# Designing a minibinder against a MecI-family transcriptional regulator

The target is a Transcriptional regulator, MecI family, from Planctomycetota; the sequence shown may be one domain of it.

Target sequence: MKDYKLTNYELELMDVIWRQGEATVQDVCNSLSRELAYTTVMTTLSLLVNKKKVLNRVKQGRSYLYRPTVTRDEVSVFVLDHVKKVLLEDSPSKFVLSFLENEEISDDDIAAIKKAIHKLEKKR

Starting design, the first current lead: GKKLTKAEKKSLLAKAAKKNPEFAEIIAEVGTLIFDIIEEEYGDDDISYDELADGIIDFFKDLYEVAKEEHNETHDDEFTDENFLDFLKEYV

Computed backbone of the complex, before any changes:
């Protein structure tokens, strides 16, 4: 069963793989903004395959090629739903309002939010 | 390829702990799990026992800094070995 509860470090690795579509351990090492040993990255990717099941891998020559089994959007939805349920009493309005109060919102973002609200009103 | 015996794994983990006494307790608690992952990834390749021990050390050193950084972003108190062990247990 897939485990979408990822640490910040695990998300950093997933981000590299989502951006590249597929990656070797060395590809991930080269793309990270911090220097980690090859064995550190290799071991973490192995855990993401075998324990959390959010990656799979295929052997290609002497190295593995890692691919995501979940999308960035799927992980994002899962995390946001958990925050809503646990911290915001399963309230979409509390979630949206808390986000708007704590972020700088561009005019483009406001327009997009208004468009989304109008779309929801028409579905009524 | 050849798998290490339980005695060989114990010897390598003890060697790693001796080289880095600050990680000795953590290596004793979770070292076998991490060792088995590293060993599987090398499979049939010829790799020295020193290289395997160094890989374990590199893993713990790197993850220590990762866990410390995450702790310091959210806490004002000192990062402890117990915090690192808890990170590894939930992470792994």
């Amino acid at each position: 069963m897939k485990d979408y509860k990822l640490t910040n470090y695990e998300l950093e690795l997933m981000d590299v793989i989502w951006r590249q579509g597929e990656a070797t351990v060395q590809d991930v090492c080269n793309s990270l903004s911090r220097e980690l040993a090859y064995t550190t990255v290799m071991t973490t990717l192995s855990l993401l395959v075998n324990k959390k099941k959010v990656l799979n891998r295929v052997k290609q020559g002497r190295s593995y090629l890692y691919r995501p089994t979940v999308t960035r959007d799927e992980v994002s939805v899962f995390v946001l739903d958990h925050v809503k349920k646990v911290l915001l009493e399963d309230s979409p309005s509390k979630f949206v309002l808390s986000f708007l109060e704590n972020e700088e919102i561009s005019d483009d973002d406001i327009a997009a939010i208004k468009k989304a609200i109008h779309k929801l009103e028409k579905k009524r | 390829g050849k798998k290490l015996t339980k005695a060989e794994k114990k010897s390598l983990l003890a060697k790693a702990a001796k080289k880095n006494p600050e990680f000795a307790e953590i290596i004793a608690e979770v070292g076998t799990l991490i060792f088995d992952i590293i060993e599987e990834e090398y499979g049939d390749d010829d790799i020295s026992y020193d290289e395997l021990a160094d890989g374990i050390i590199d893993f713990f050193k790197d993850l220590y800094e990762v866990a410390k950084e995450e702790h310091n972003e959210t806490h004002d108190d000192e990062f402890t070995d117990e915090n690192f062990l808890d990170f590894l247990k939930e992470y792994v």

Nobody has measured binding here: the structures, contacts and rankings below all come from a structure prediction model.

## 1. Positions 59 and 63

What happens when a mutant of the starting design carries F59→Y and L63→R, both in helix 3 of the binder?

Result: The mutant ranks far lower, and the current lead stays. In the lead, F59 packs against the target's T40 and T43, while L63 packs against the target's Y9. The model finds no dependable placement for the mutant, so its new contacts cannot be read. A likely reason is that R63 brings a charge to a spot where a nonpolar side chain had been packing.

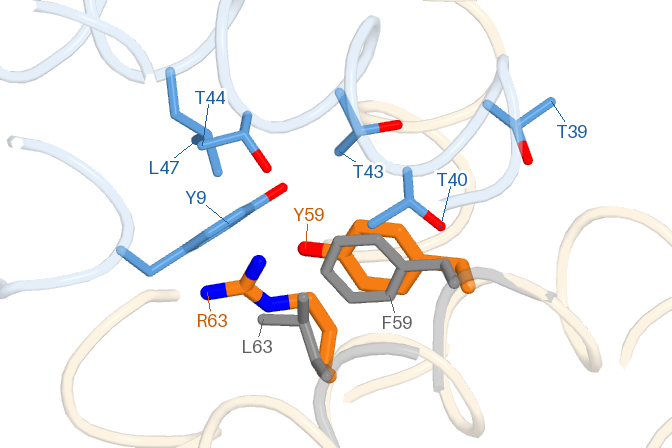
Close-up of F59→Y and L63→R, with the mutant laid onto the earlier design's pose: old side chains gray, new ones orange, and the target's Y9, T39, T40, T43, T44 and L47 blue. Throughout, dashed lines are the polar contacts of just the one model drawn; some don't hold up in repeat predictions, and the text doesn't count them.

## 2. Positions 58 and 62

Can two acids in helix 3 become their amides or near relatives, through D58→Q and D62→N?

Result: This mutant ranks lower, so the lead is unchanged. D58 packs on the target's A37. D62 does more: it packs on L36 and T40, and hydrogen-bonds to T40 and to the backbone of A37. With the mutant's pose uncertain, the fate of these contacts is unknown. N62 is close to aspartate in size but uncharged, which suggests that the negative charge matters.

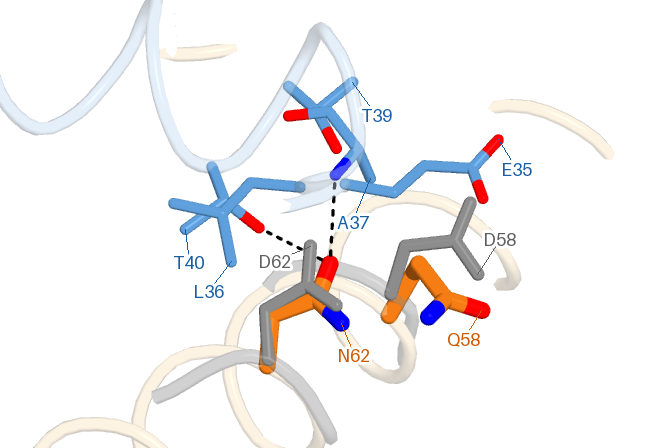
Close-up of D58→Q and D62→N, with the target's E35, L36, A37, T39 and T40.

## 3. Positions 38 and 70

How does the design respond to I38→R in helix 2 together with E70→L in helix 3?

Result: It ranks far lower, and the lead is kept. I38 packs on the target's M42, and the side chain of E70 hydrogen-bonds to the backbone of the target's Y9. No trustworthy pose emerges for the mutant. Both replacements plausibly hurt: R38 puts a charge beside a nonpolar partner, and L70 has no polar group with which to hydrogen-bond.

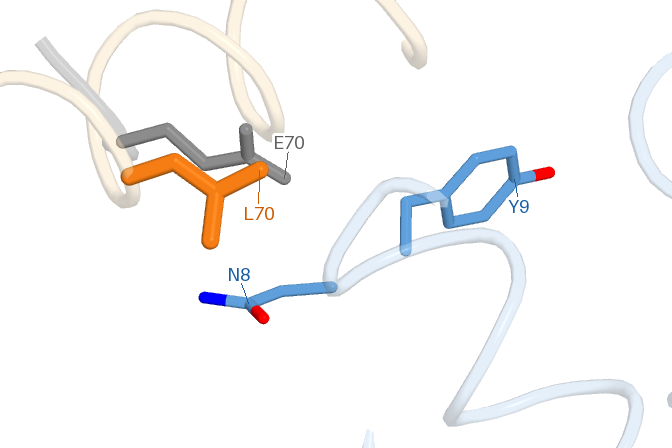
Close-up of E70→L, with the target's N8 and Y9.

## 4. Positions 63 and 91

What if L63→Q in helix 3 is joined by Y91→R in helix 4?

Result: The modelled interface deteriorates, and the lead does not change. L63 and Y91 both pack on the target's Y9, and Y91 also packs on E10. The mutant's own contacts cannot be read with confidence. Q63 is polar where leucine is not, a probable handicap against Y9; the share owed to R91 remains open.

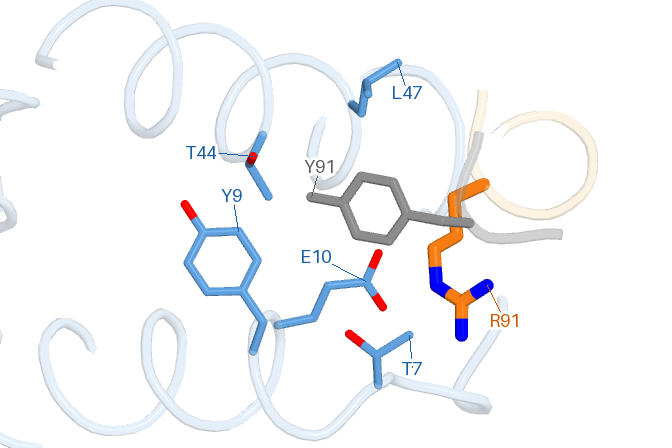
Close-up of Y91→R, with the target's T7, Y9, E10, T44 and L47.

## 5. Positions 19 and 66

Does anything change with K19→E in helix 1 and V66→I in helix 3?

Result: The mutant ranks higher and becomes the current lead. Position 19 has no steady contact with the target before or after. I66 keeps V66's packing on the target's Y9 and adds L36, as one might expect from a larger nonpolar side chain. Elsewhere, three binder glutamates gain hydrogen bonds: E41 to Y66, E70 to the backbone of N8, and E73 to N8. The two replacements are not tested apart, so the gain cannot be assigned to either.

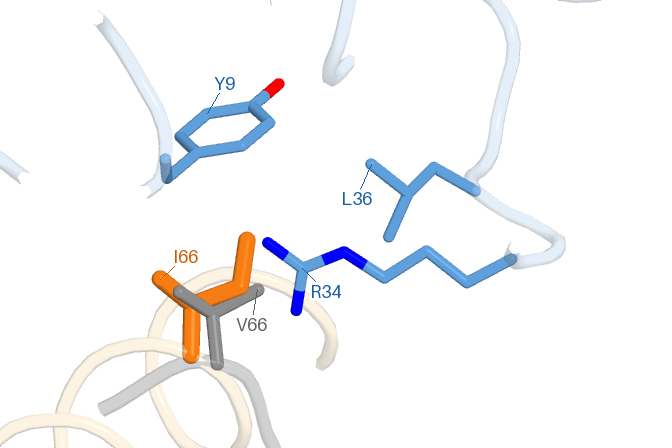
Close-up of V66→I, with the target's Y9, R34 and L36.

## 6. Positions 37, 38, 63 and 70

Can nonpolar side chains be resized with I37→V and I38→V in helix 2 and L63→F in helix 3, while E70→I makes a fourth replacement?

Result: The mutant ranks lower, and the lead from mutant 5 stands. I37 packs on the target's T43 and L47, whereas V37 shifts to M42 and S46. V38 still packs on M42. F63 loses a slight touch on T40. I70 packs on T7 but gives up E70's hydrogen bonds to the backbone of N8 and Y9, and the salt bridge from E41 to the target's R57 also disappears. The lost polar contacts are a plausible cause, though four replacements came together.

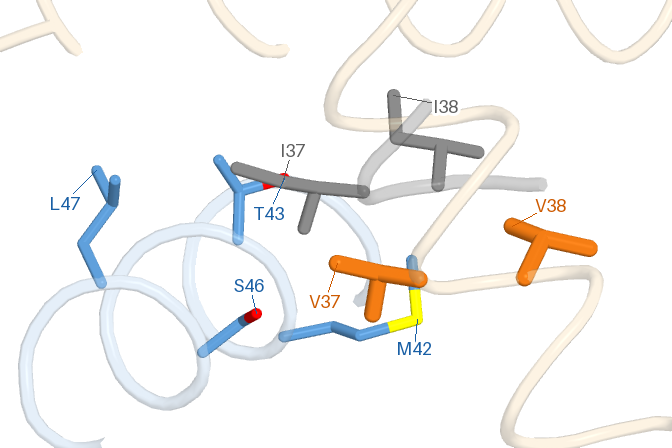
Close-up of I37→V and I38→V, with the target's M42, T43, S46 and L47.

## 7. Positions 41, 55, 62 and 77

What follows from E41→S in helix 2, G55→I and D62→N in helix 3, and D77→S in a loop?

Result: It ranks far lower, leaving the lead in place. E41 packs on the target's M42 and Y64, hydrogen-bonds to Y66 and forms a salt bridge with R57. The backbone of G55 hydrogen-bonds to T39, and D62 holds L36, A37 and T40 as before. D77 has no steady contact. The mutant's pose is unreliable, but uncharged S41 cannot form a salt bridge with R57, which probably contributes.

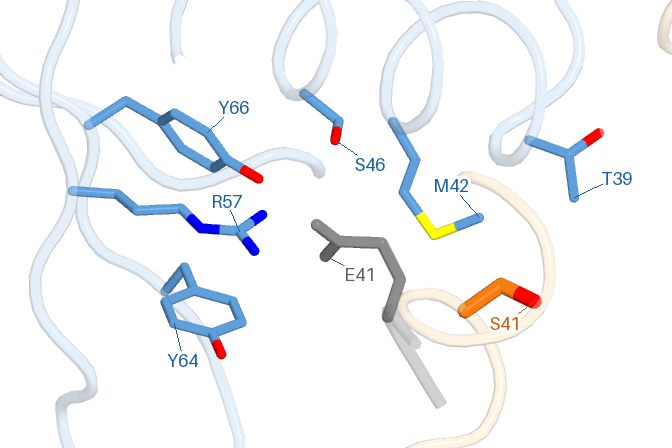
Close-up of E41→S, with the mutant laid onto the earlier design's pose and the target's T39, M42, S46, R57, Y64 and Y66 shown.

## 8. Positions 62 and 87

Is a small side chain tolerated at D62→A in helix 3, alongside F87→Q in helix 4?

Result: The mutant ranks far lower, and the lead remains. D62 supplies packing on the target's L36 and T40 plus hydrogen bonds to T40 and the backbone of A37; F87 only grazes T7. Again the model settles on no clear pose. A62 lacks any polar group to replace those hydrogen bonds, a likely part of the loss.

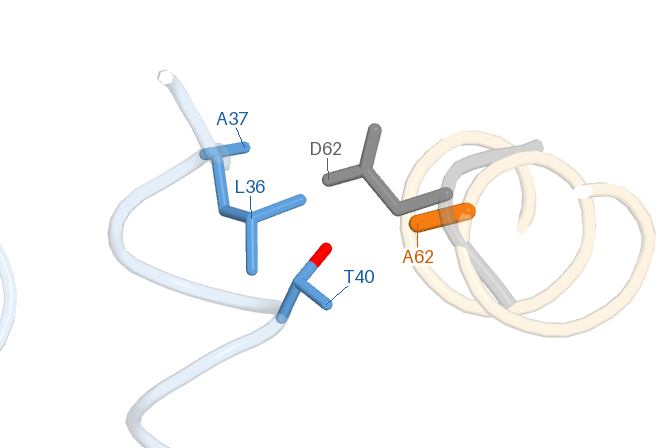
Close-up of D62→A, with the target's L36, A37 and T40.

## 9. Positions 45 and 69

What do D45→G in a loop and E69→R in helix 3 do to the design?

Result: The modelled interface deteriorates, and the lead holds. D45 forms a salt bridge with the target's R62, and G45 has no steady contact. E69 pairs with the target's R34, but R69 sits close to it with the same charge. Losing one attraction and turning another into repulsion probably explains the drop. Hydrogen bonds from E70 and E73 to N8, and from the backbone of E90 to K51, vanish too.

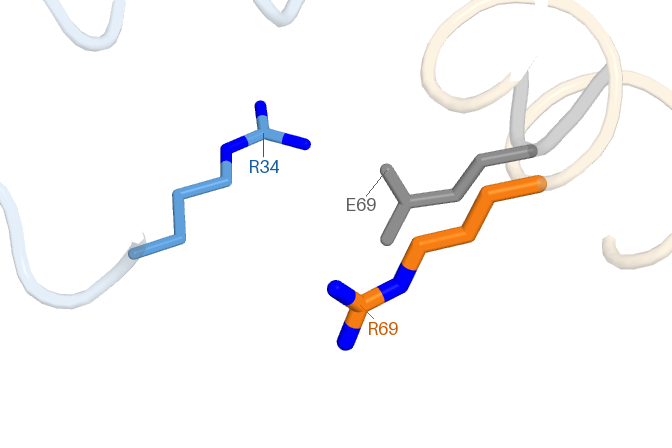
Close-up of E69→R, with the target's R34.

## 10. Positions 89 and 91

How does the end of helix 4 take K89→E and Y91→H?

Result: The mutant ranks about level with the current lead, which is retained. The backbone at E89 gains a hydrogen bond to the target's K51, where K89 makes only slight contact. H91 keeps Y91's packing on Y9, E10 and T44 but loses L47, and it exchanges a hydrogen bond to T44 for one to E10. E70 and E73 lose their hydrogen bonds at N8. Gains and losses may roughly cancel.

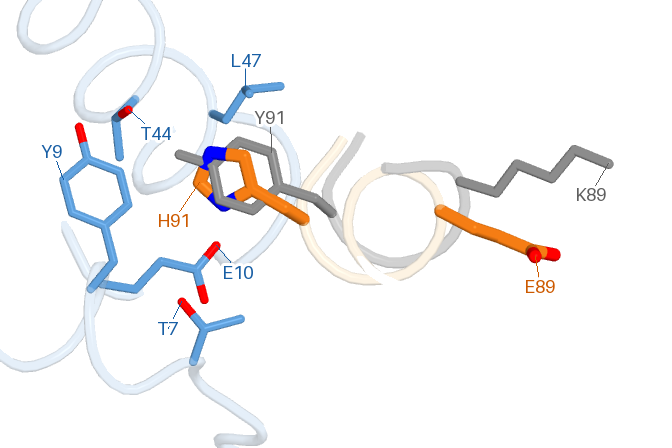
Close-up of K89→E and Y91→H, with the target's T7, Y9, E10, T44 and L47.

## 11. Positions 58 and 62

Can serine serve at both helix 3 sites, as D58→S and D62→S?

Result: It ranks far lower, and the lead is untouched. The contacts at stake are D58's packing on the target's A37 and D62's packing and hydrogen bonds at L36, A37 and T40. The mutant's pose is too uncertain to show what survives. Serine is polar but smaller and uncharged, so polarity alone seems insufficient here.

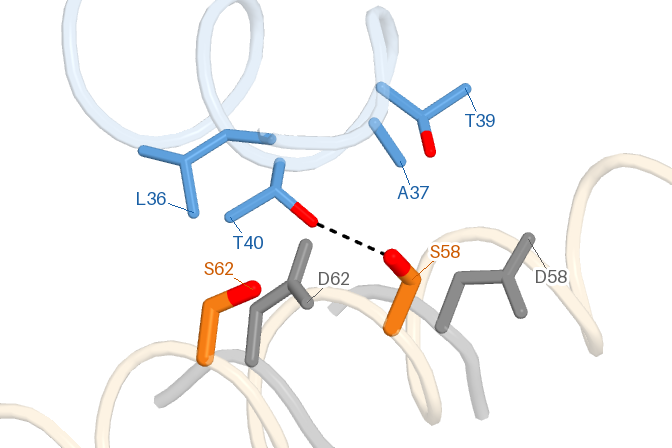
Close-up of D58→S and D62→S, with the target's L36, A37, T39 and T40.

## 12. Positions 63 and 73

What does helix 3 gain or lose with L63→M and E73→I?

Result: The mutant ranks higher and is the new current lead. M63 lightly touches the target's Y9 and T40, where L63 touches only T40. I73 gives up E73's hydrogen bond to N8 for a faint contact, and I66 no longer packs on L36. These contacts do not explain the improvement, and the pair leaves the credit unassigned.

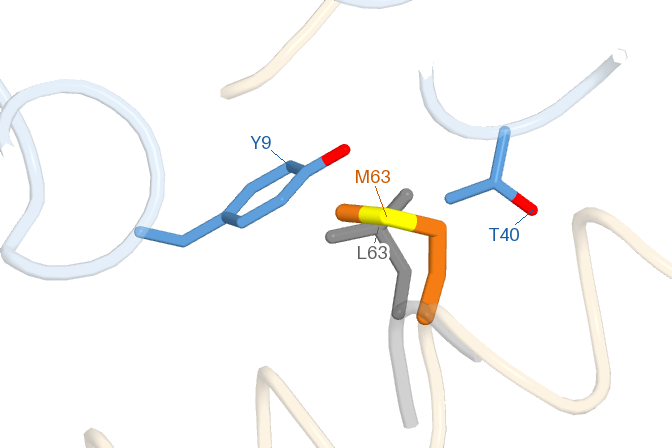
Close-up of L63→M, with the target's Y9 and T40.

## 13. Positions 16, 32, 87 and 91

What comes of A16→L in helix 1, T32→E in helix 2, and F87→Y and Y91→Q in helix 4?

Result: The modelled interface improves, and this mutant takes over as the current lead. Positions 16 and 32 have no steady contact before or after. Y87 now packs on the target's T7, which F87 did not steadily reach. Q91 trades Y91's packing on E10, T44 and L47, and its hydrogen bonds to T44 and K51, for light touches on T7, E10, L47, K51 and K52. M63 now packs on Y9, and I66 regains L36. The new packing may outweigh the losses, but no single replacement is isolated.

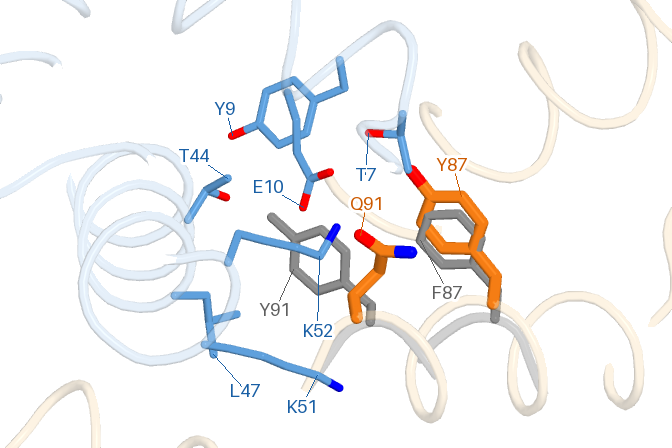
Close-up of F87→Y and Y91→Q, with the target's T7, Y9, E10, T44, L47, K51 and K52.

## 14. Positions 42, 59, 70 and 91

Does the design accept Y42→F in helix 2, F59→I and E70→K in helix 3, and Q91→H in helix 4?

Result: The mutant ranks lower, so the lead from mutant 13 stays. F42 keeps Y42's packing on the target's M42 and adds Y38. I59 packs on T39 and T43 rather than T40 and T43. K70 loses E70's hydrogen bonds to the backbone of N8 and Y9, keeping a slight touch on T7. H91 behaves much like Q91, while Y87 loses T7. The reversed charge at position 70 is one plausible culprit among four replacements.

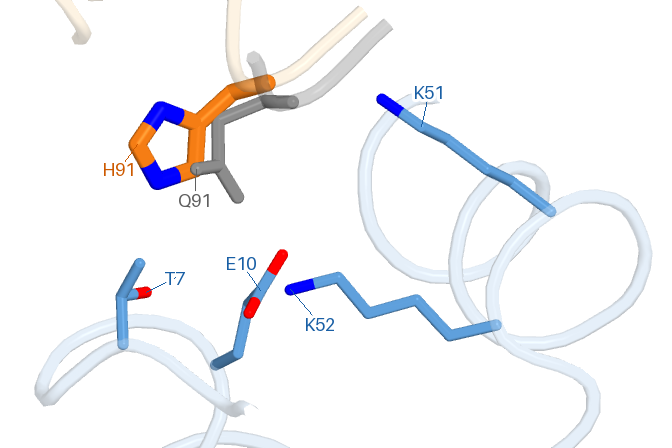
Close-up of Q91→H, with the target's T7, E10, K51 and K52.

## 15. Positions 41, 69, 70 and 89

What if E41→H in helix 2 meets E69→K and E70→M in helix 3 and K89→A in helix 4?

Result: It ranks far lower, and the lead is kept. The predicted pose moves: H41 packs on the target's F99, M70 on S76 and A89 on I117, while K69 has no steady contact. Gone are E41's salt bridge with R57, E69's with R34 and E70's hydrogen bonds to N8 and Y9. Removing three acids, two of them paired with target arginines, probably weakens the original docking.

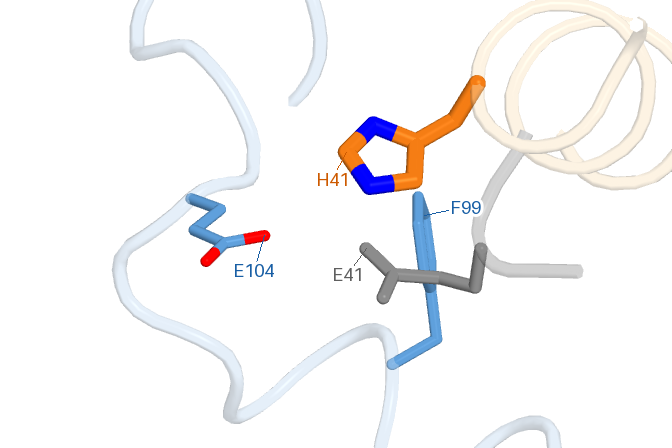
Close-up of E41→H, with the old binder laid onto the new pose and the target's F99 and E104 shown.

## 16. Positions 23 and 73

Do F23→Y in a loop and I73→E in helix 3 matter?

Result: The mutant ranks about the same, and the current lead is retained. Position 23 has no steady contact either way, and both I73 and E73 only brush the target's N8. Q91 gains packing on E10, but E70 loses its hydrogen bond to the backbone of N8 and the backbone of E90 loses K51. The small shifts offer no clear advantage.

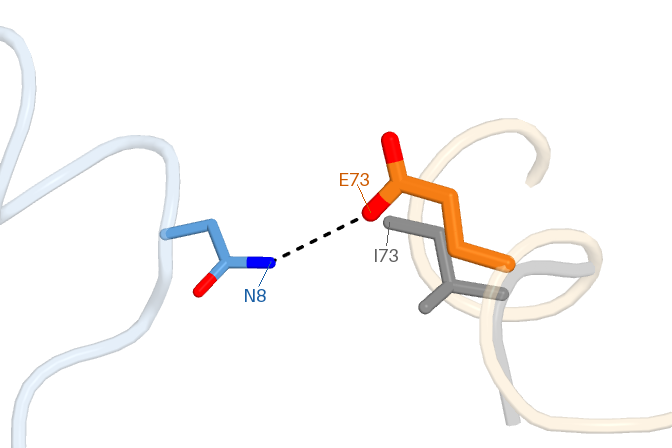
Close-up of I73→E, with the target's N8.

## What does this target want from a binder?

The overall best is mutant 13, which ranks far higher than the starting design. It carries A16→L, K19→E, T32→E, L63→M, V66→I, E73→I, F87→Y and Y91→Q.

Best design: GKKLTKAEKKSLLAKLAKENPEFAEIIAEVGELIFDIIEEEYGDDDISYDELADGIIDFFKDMYEIAKEEHNITHDDEFTDENFLDYLKEQV

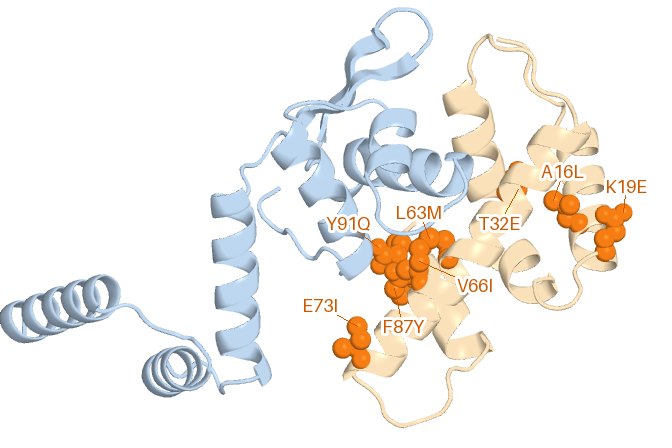
The whole complex, with the target pale blue, the binder pale orange, and the side chains that differ from the start as orange spheres.

The predictions favor acids facing the target's arginines: E41 for R57, D45 for R62 and E69 for R34. Every mutant that replaces one of these ranks lower, though always with other replacements alongside. They also favor aspartate at 62, where asparagine, alanine and serine all appear in lower-ranked mutants, and glutamate at 70, where leucine, isoleucine, lysine and methionine do. D58 looks worth keeping, but it is only ever changed together with D62.

Nonpolar side chains suit I37, I38, M63 and I66, which pack around the target's T43, L47, M42, Y9 and L36. Size matters as well, since the mutant with V37, V38 and F63 ranks lower. Phenylalanine is the safest choice at 59, and glycine at 55, where isoleucine is tried once in a poor combination. Y87 adds packing on T7 in the best design.

Positions 73 and 91 appear more forgiving: isoleucine and glutamate rank about equally at 73 when F23→Y comes along, and 91 accepts glutamine in the best design. What the predictions advise against is placing positive charge at 38, 63, 69 or 70, or stripping the acids from helices 2 and 3. Because nearly all these lessons come from combined replacements, single-replacement tests would be the way to firm them up.